Designing a minibinder against flagellar protein FlbD

The target is flagellar protein FlbD from Nocardioidaceae.

Target sequence: MILLTRLSGSPFVLNSDLIERIDSAPDTIVTLVDGSKYVVSEDMRDVVDAVRRHRAEVIALSEAVQIAAEAVHAPPPPPARERPSLSVVTPDEHRSEVNR

Starting binder: SPSYKNMSKKELGRYYAYQFYPTLKPYVKNKKLLDAFVTALANGDFKKAIKLLEKLAKEGGIDPEQAKDIIIMFKKML

Co-folded model of the target and the binder:
């Protein structure tokens, strides 16, 4: 998914895998494989760069997920000693799903 | 290489008619109105094309946000 801006100024998210072609005439027109067309404020080069950047990010995240999966399959560490007791320290710590 | 940088308004209108006719045709019920719209574009009559596109959008054949963006693009040709 890439973030683009309508010519009217409204942001939207587009599945870049569905892009068939990009035209500059002189505004940028993005055509999807289903024939849908979007007139965007970004230059044609900026759209290409966004697609390229998205692909690079997907590759990086895929590697990170694989590393995390390998860590889950590693032998578990020895169990830590249980704490002698659980202390409830303050009301805003415990609990709870903490709001920021 | 495309020469749209040097296109006249009439040449740009024909290009836009070529680009938008296939996109609109499956969704527009009023085919006479669609034909009038692409004819106005092909003649380079962007003032008429904008009015006809507004009518097409009122009839529900076009996403209102898409129509807004196309109108902004066409107004640059007035």

Every structure here is computed, and every binding outcome is inferred from those structures rather than measured.

1. The binder's Tyr16 packs against target Ala25 and hydrogen-bonds to its backbone, while the binder's Phe20 rests on target Lys37. True or false: mutating Tyr16 to Trp and Phe20 to Gln is predicted to favor binding. Result: False; predicted binding is far worse, and the starting design remains the running best. The mutant has no reliable docked position. A bulkier ring at 16, the loss of a hydrophobic ring at 20, or both may spoil the fit of helix 1.

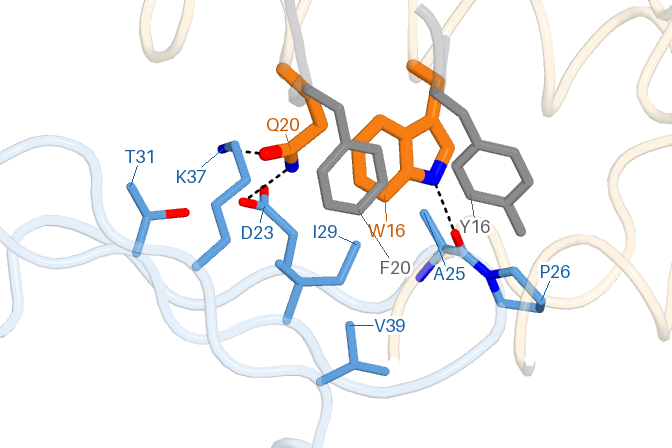
Tyr16 to Trp and Phe20 to Gln near target Ala25 and Lys37, with old side chains gray, new ones orange and target residues blue. Throughout, dashed lines are the polar contacts of just the one model drawn; the text goes by what most predictions agree on, which may be fewer bonds.

2. In binder helix 4, Glu65 forms a salt bridge with target Arg6, and Lys68 lies against target Ser8. Imagine changing Glu65 to Ala and Lys68 to Arg: how would affinity compare? Result: Lower predicted affinity than the running best. Arg68 still meets target Ser8, but Ala65 hardly reaches target Arg6, and binder Asp69 loses a hydrogen bond to that serine. The missing charge pair is a plausible cause.

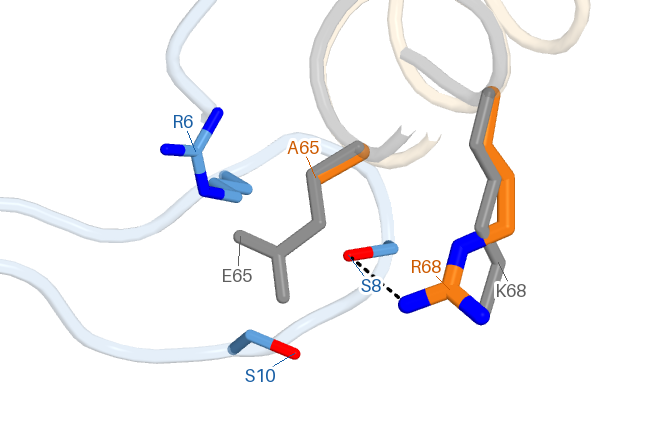
Glu65 to Ala and Lys68 to Arg beside target Arg6 and Ser8.

3. Binder Phe20 contacts target Lys37, and Met73 nestles among target Asp27, Ile29 and Val39. What does changing Phe20 to Gln and Met73 to Val do to affinity? Result: It lowers predicted affinity sharply. No dependable complex emerges. Glutamine is polar and valine is short, so both mutations may strip away hydrophobic packing.

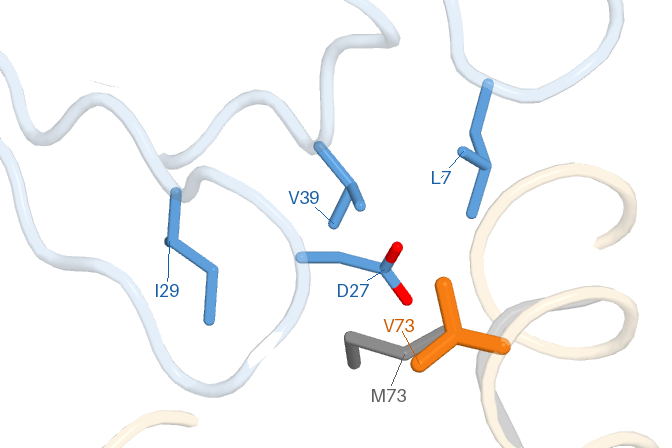
Met73 to Val, overlaid on the earlier pose, near target Asp27, Ile29 and Val39.

4. Binder Gln19 hydrogen-bonds to target Lys37, and Ile72 sits against target Leu7 and Ser8. True or false: Gln19 to Asp with Ile72 to Lys is expected to favor binding. Result: False; the pair strongly disfavors predicted binding. The binder's placement becomes uncertain. Putting a charge against the target's leucine may be costly, though the aspartate could also contribute.

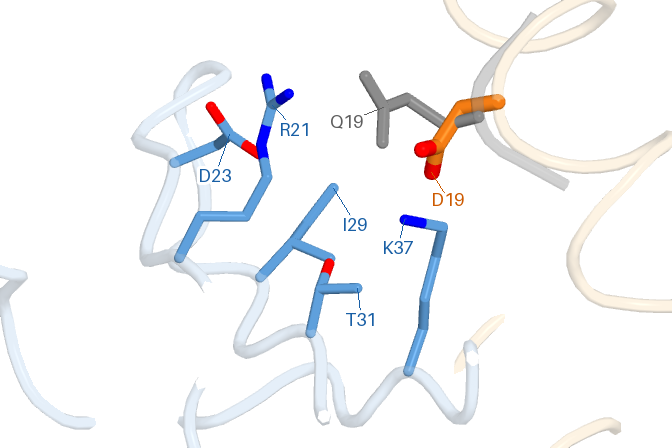
Gln19 to Asp, overlaid on the earlier pose, near target Arg21, Asp23 and Lys37.

5. Binder Gln19 both leans on and hydrogen-bonds to target Lys37, while Phe46, in helix 3, has no lasting target contact. How would a version with Gln19 to Met and Phe46 to Tyr compare? Result: Higher predicted affinity, and both mutations enter the running best. Met19 packs against target Asp23, Ile29 and Lys37, binder Tyr15 gains a hydrogen bond to that aspartate, and Tyr46 stays off the interface. A flexible nonpolar chain probably suits the isoleucine and the lysine's hydrocarbon stem, although neither mutation is tested alone.

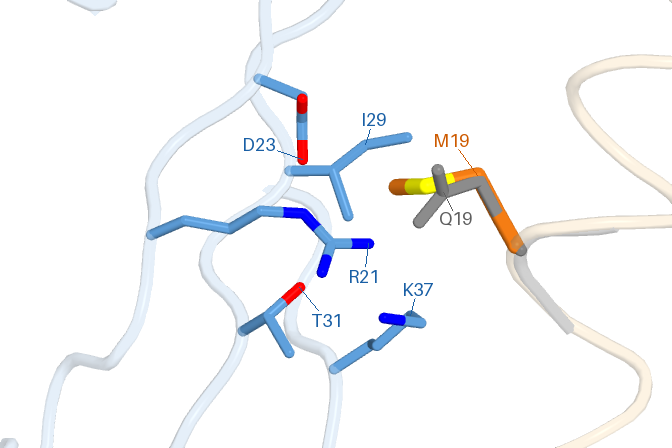
Gln19 to Met among target Asp23, Ile29 and Lys37.

6. Binder Met19 and Met73 now both touch target Ile29 and its surroundings. What do Met19 to Asp and Met73 to Leu do to affinity? Result: They greatly reduce it in the prediction. No convincing binding arrangement appears. Aspartate likely removes useful nonpolar surface, and branched leucine may fit poorly where methionine can bend.

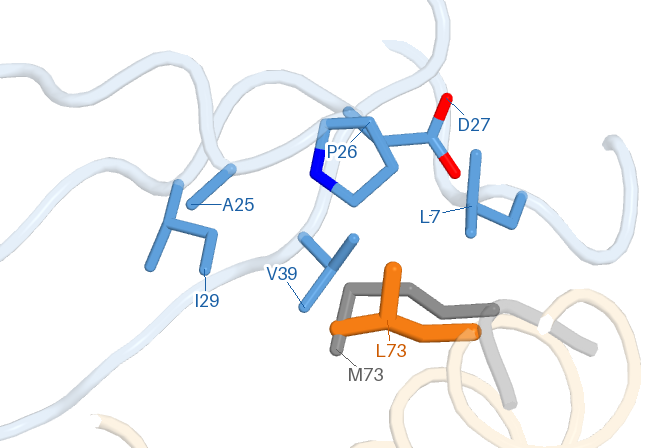
Met73 to Leu near target Asp27, Ile29 and Val39.

7. Tyr4, in a binder loop, covers target Ser24, Ala25 and Pro26, and Tyr16 hydrogen-bonds to the backbone of that alanine. True or false: Tyr4 to Asn with Tyr16 to Phe should improve predicted binding. Result: False; modelled binding weakens. Asn4 trades the ring's packing for a hydrogen bond to the target's Ser24 backbone. Phe16 still touches target Ala25 but has no hydroxyl to bond with it. Either loss could account for the decline.

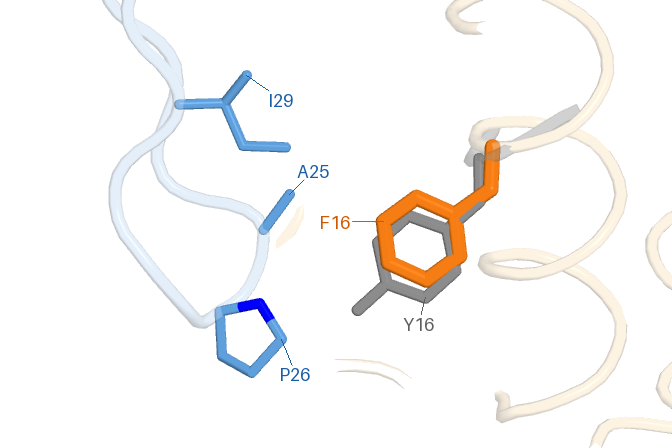
Tyr16 to Phe beside target Ala25, Pro26 and Ile29.

8. Binder Asp69 forms a salt bridge with target Arg6 and hydrogen-bonds to both the backbone and side chain of target Ser8. Ile72 packs alongside, on target Leu7 and Ser8. Imagine Asp69 to Glu with Ile72 to Val: how would affinity compare? Result: Far lower predicted affinity. The mutant finds no well-defined position. Both mutations conserve chemistry while altering size, which suggests that this patch demands a precise reach.

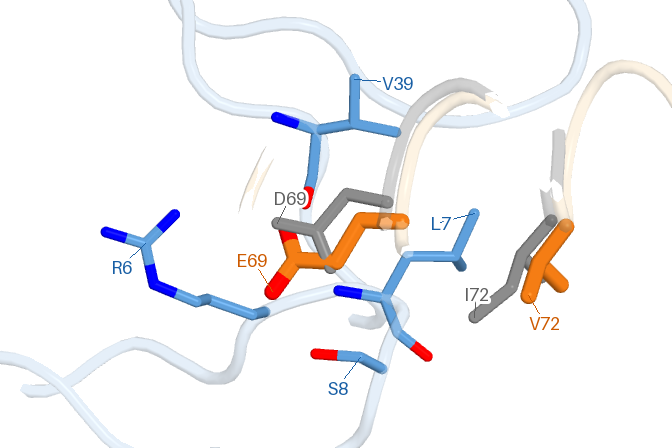
Asp69 to Glu and Ile72 to Val, overlaid on the earlier pose, near target Arg6, Leu7 and Ser8.

9. Binder Tyr16 offers target Ala25 both packing and a hydrogen bond, whereas Pro22 makes no regular target contact. What do Tyr16 to His and Pro22 to Leu do to affinity? Result: Computed affinity falls steeply. His16 keeps the bond but loses the packing, and Leu22 remains unengaged. Binder Thr23 and Met73 gain contacts with target Lys37 and Pro26, respectively. The hydrogen bond alone may be insufficient, or replacing proline may reshape helix 1.

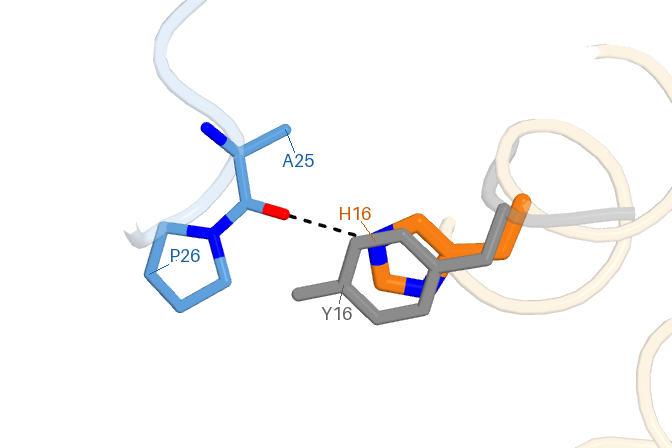
Tyr16 to His beside target Ala25 and Pro26.

10. Binder Tyr16 bonds to target Ala25, while Asp69 engages target Arg6, Leu7 and Ser8. True or false: Tyr16 to Phe with Asp69 to Tyr is predicted to help binding. Result: False; it is predicted to hurt badly. The complex cannot be placed with confidence. Beyond the lost hydroxyl at 16, a large neutral ring at 69 probably disrupts the aspartate's polar network.

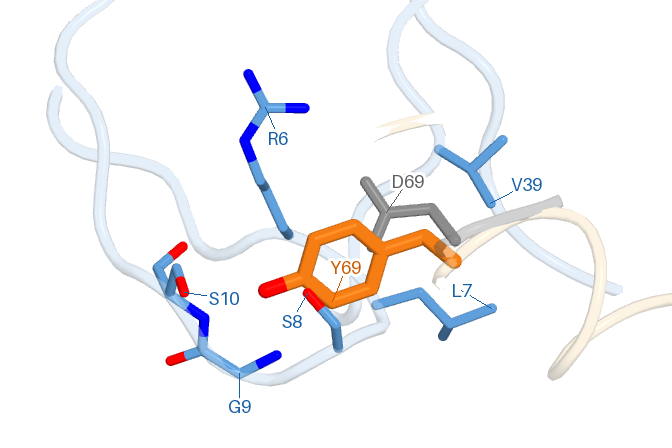
Asp69 to Tyr, overlaid on the earlier pose, near target Arg6, Leu7 and Ser8.

11. Binder Gln66 hydrogen-bonds to the backbone of target Lys37, and Met77 rests on target Pro26. How would a mutant with Gln66 to Thr and Met77 to Phe compare? Result: Comparable predicted affinity, so the running best stays. Thr66 only grazes target Arg6 and Lys37, Phe77 scarcely meets target Pro26, and binder Lys76 loses its packing against target Asp27. The surrendered contacts seem to contribute little.

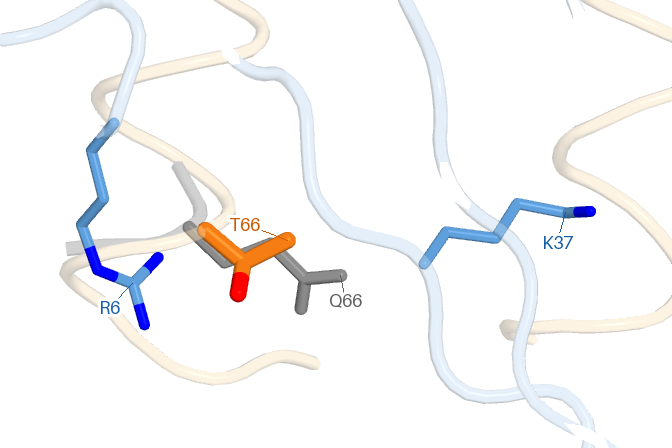
Gln66 to Thr near target Arg6 and Lys37.

12. Binder Met19 spans target Asp23, Ile29 and Lys37, while Thr39, in helix 2, has no stable target partner. What do Met19 to Asp and Thr39 to Lys do to affinity? Result: They lower predicted affinity greatly. Asp19 forms salt bridges with target Arg21 and Lys37, while binder Thr23 exchanges its bond to the target's Gly35 backbone for packing against that lysine. The new charge pairs may not repay the lost contacts and the cost of pulling water off a carboxylate.

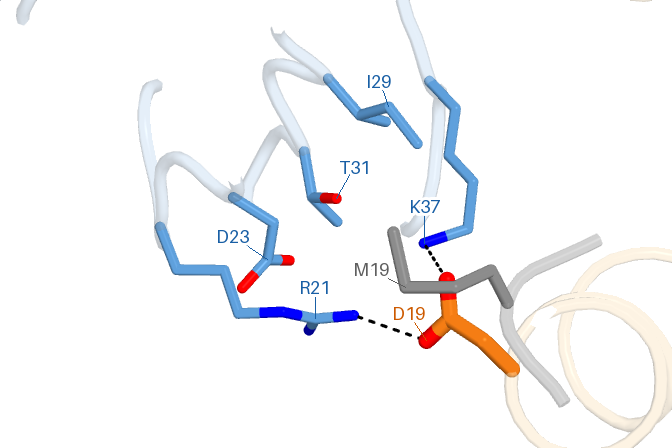
Met19 to Asp among target Arg21, Asp23, Ile29 and Lys37.

13. Binder Gln66 bonds to the target's Lys37 backbone, and Ile72 adjoins target Leu7 and Ser8. True or false: Gln66 to Arg with Ile72 to Tyr favors modelled binding. Result: False; modelled binding is much weaker. No trustworthy pose results. Since position 66 tolerates threonine in mutant 11, crowding by Tyr72 is a reasonable suspect, though Arg66 could also repel the target's nearby positive charges.

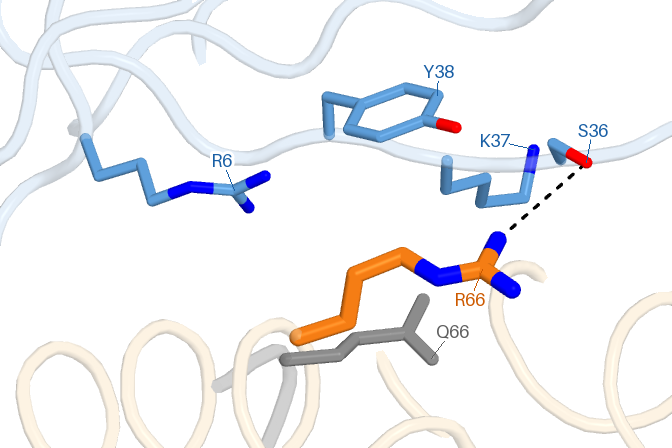
Gln66 to Arg near target Arg6, Lys37 and Tyr38.

14. Binder Thr23 hydrogen-bonds to the backbone of target Gly35, and Met73 fits against target Asp27, Ile29 and Val39. Imagine Thr23 to Glu with Met73 to Trp: where would affinity stand? Result: Far below the running best in the prediction. Docking becomes unreliable. Tryptophan may overfill the methionine's space, and glutamate cannot donate a hydrogen bond as threonine can.

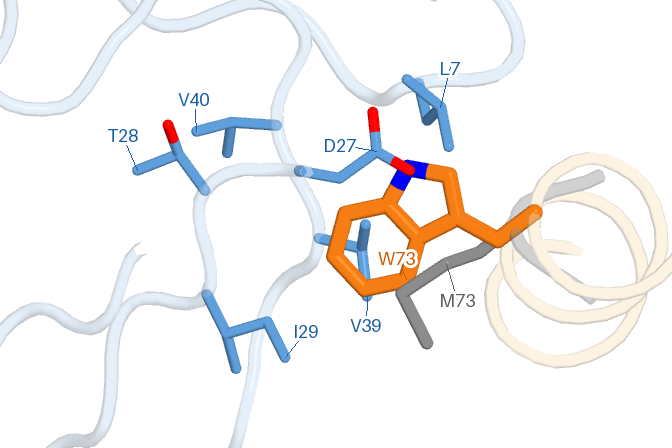
Met73 to Trp, overlaid on the earlier pose, near target Asp27, Ile29 and Val39.

15. Binder Ala57, in helix 3, has no persistent target contact, while Met77 touches target Pro26. What do Ala57 to Val and Met77 to Gln do to affinity? Result: They raise predicted affinity, and both join the running best. Val57 stays off the interface, Gln77 merely brushes target Pro26, and binder Phe20 gains packing against target Ile29. The helices may settle differently, but the mutated residues' own contacts do not explain the gain.

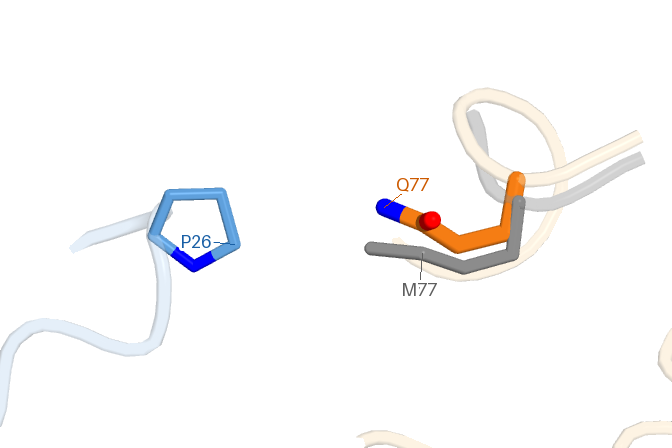
Met77 to Gln beside target Pro26.

16. Binder Tyr16 holds target Ala25, and Met19 lies across target Asp23, Ile29 and Lys37. True or false: Tyr16 to Glu with Met19 to Tyr is expected to strengthen binding. Result: False; predicted binding is far weaker. The binder has no clear placement. Glutamate supplies neither a ring nor a hydroxyl, and a rigid tyrosine at 19 may be hard to accommodate.

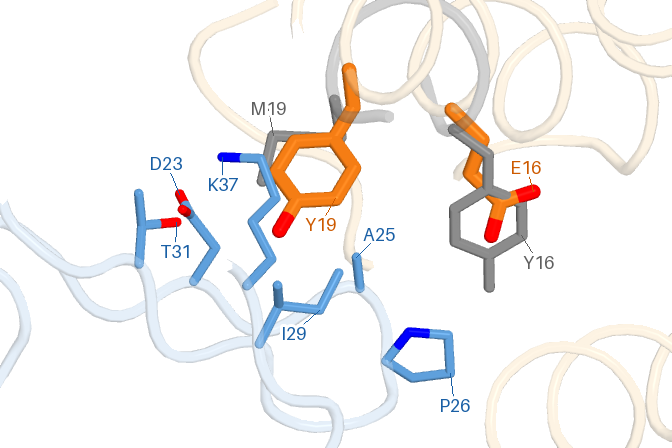
Tyr16 to Glu and Met19 to Tyr, overlaid on the earlier pose, near target Ala25, Ile29 and Lys37.

17. Binder Asp69 bonds to target Arg6 and Ser8, while Ile70 just reaches target Val39. How would a version with Asp69 to Pro and Ile70 to Trp compare? Result: Much lower computed affinity. No credible complex is found. Proline removes the carboxylate and probably distorts helix 4, and the neighboring tryptophan may add crowding.

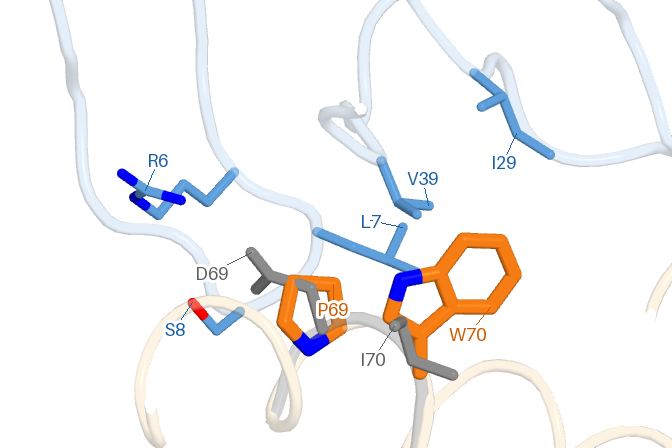
Asp69 to Pro and Ile70 to Trp, overlaid on the earlier pose, near target Arg6, Ser8 and Val39.

18. Binder Tyr16 and Gln66 hydrogen-bond to the target backbone at Ala25 and Lys37, respectively. What do Tyr16 to Val and Gln66 to Tyr do to affinity? Result: Predicted affinity drops a long way. Tyr66 preserves its position's bond and binder Met73 picks up packing against target Ile29, but Val16 hardly contacts target Ala25. Losing Tyr16 is therefore the likelier cause.

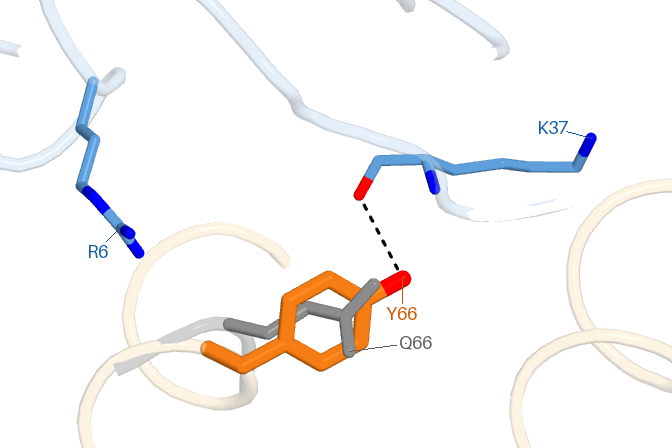
Gln66 to Tyr near target Arg6 and Lys37.

19. Neither Ser3, in the binder's opening loop, nor Lys31, in its helix 2, contacts the target consistently. True or false: Ser3 to Asp with Lys31 to Glu is predicted to favor binding. Result: True; predicted binding improves, and this mutant becomes the running best. Neither new side chain engages the target. However, binder Ser1 now hydrogen-bonds to the target's Ser24 backbone, and binder Pro2 meets target Ala25. Binder Met19 gains a bond from its backbone to target Lys37 while losing its packing against target Asp23 and Ile29. The benefit may be indirect, through a repositioned loop.

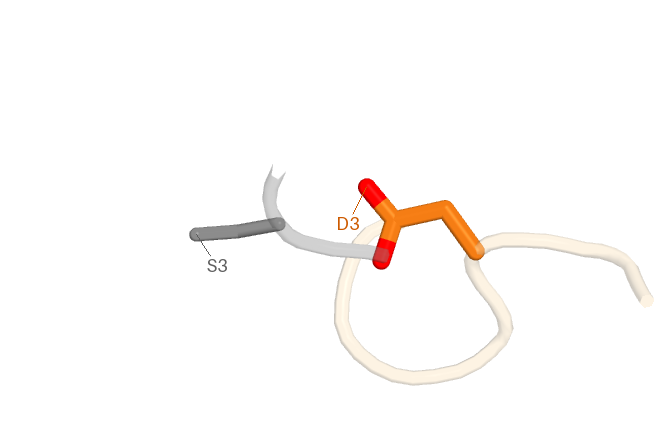
Ser3 to Asp, with the earlier binder overlaid on the mutant's pose and no target residue close enough to draw.

The overall best is mutant 19, which has a confidently modelled interface and is predicted to bind far better than the start. It carries Ser3 to Asp, Gln19 to Met, Lys31 to Glu, Phe46 to Tyr, Ala57 to Val and Met77 to Gln.

Final binder: SPDYKNMSKKELGRYYAYMFYPTLKPYVKNEKLLDAFVTALANGDYKKAIKLLEKLVKEGGIDPEQAKDIIIMFKKQL

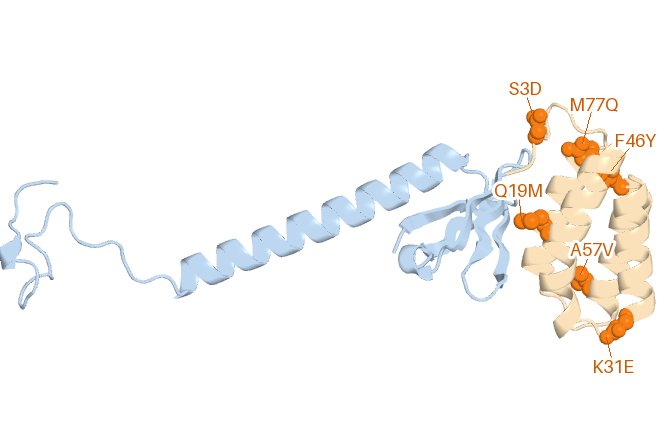
The final complex, with the target pale blue, the binder pale orange and side chains that differ from the start as orange spheres.

The predictions favor an interface carried by binder helices 1 and 4, although paired mutations leave each residue's share uncertain. In helix 1, they favor tyrosine at 16, which both packs against and bonds to target Ala25. They also favor flexible, nonpolar methionine at 19 against target Lys37, phenylalanine at 20 over target Ile29, Lys37 and Val39, and a small hydrogen-bond donor at 23 for target Gly35. In the binder's opening loop, the Tyr4 ring covers target Ser24 through Pro26.

In helix 4, the predictions favor a short acidic side chain at 69 for target Arg6 and Ser8, with binder Glu65 nearby. Isoleucine at 72 suits target Leu7, methionine at 73 suits target Ile29 and Val39, and binder Lys76, never mutated, pairs with target Asp27. Binder positions 66 and 77 appear more forgiving, and every improving pair includes a mutation away from the interface. The predictions argue against replacing the binder's Tyr16 or Asp69, resizing its residues 72 and 73, or putting aspartate at 19, even when it forms salt bridges.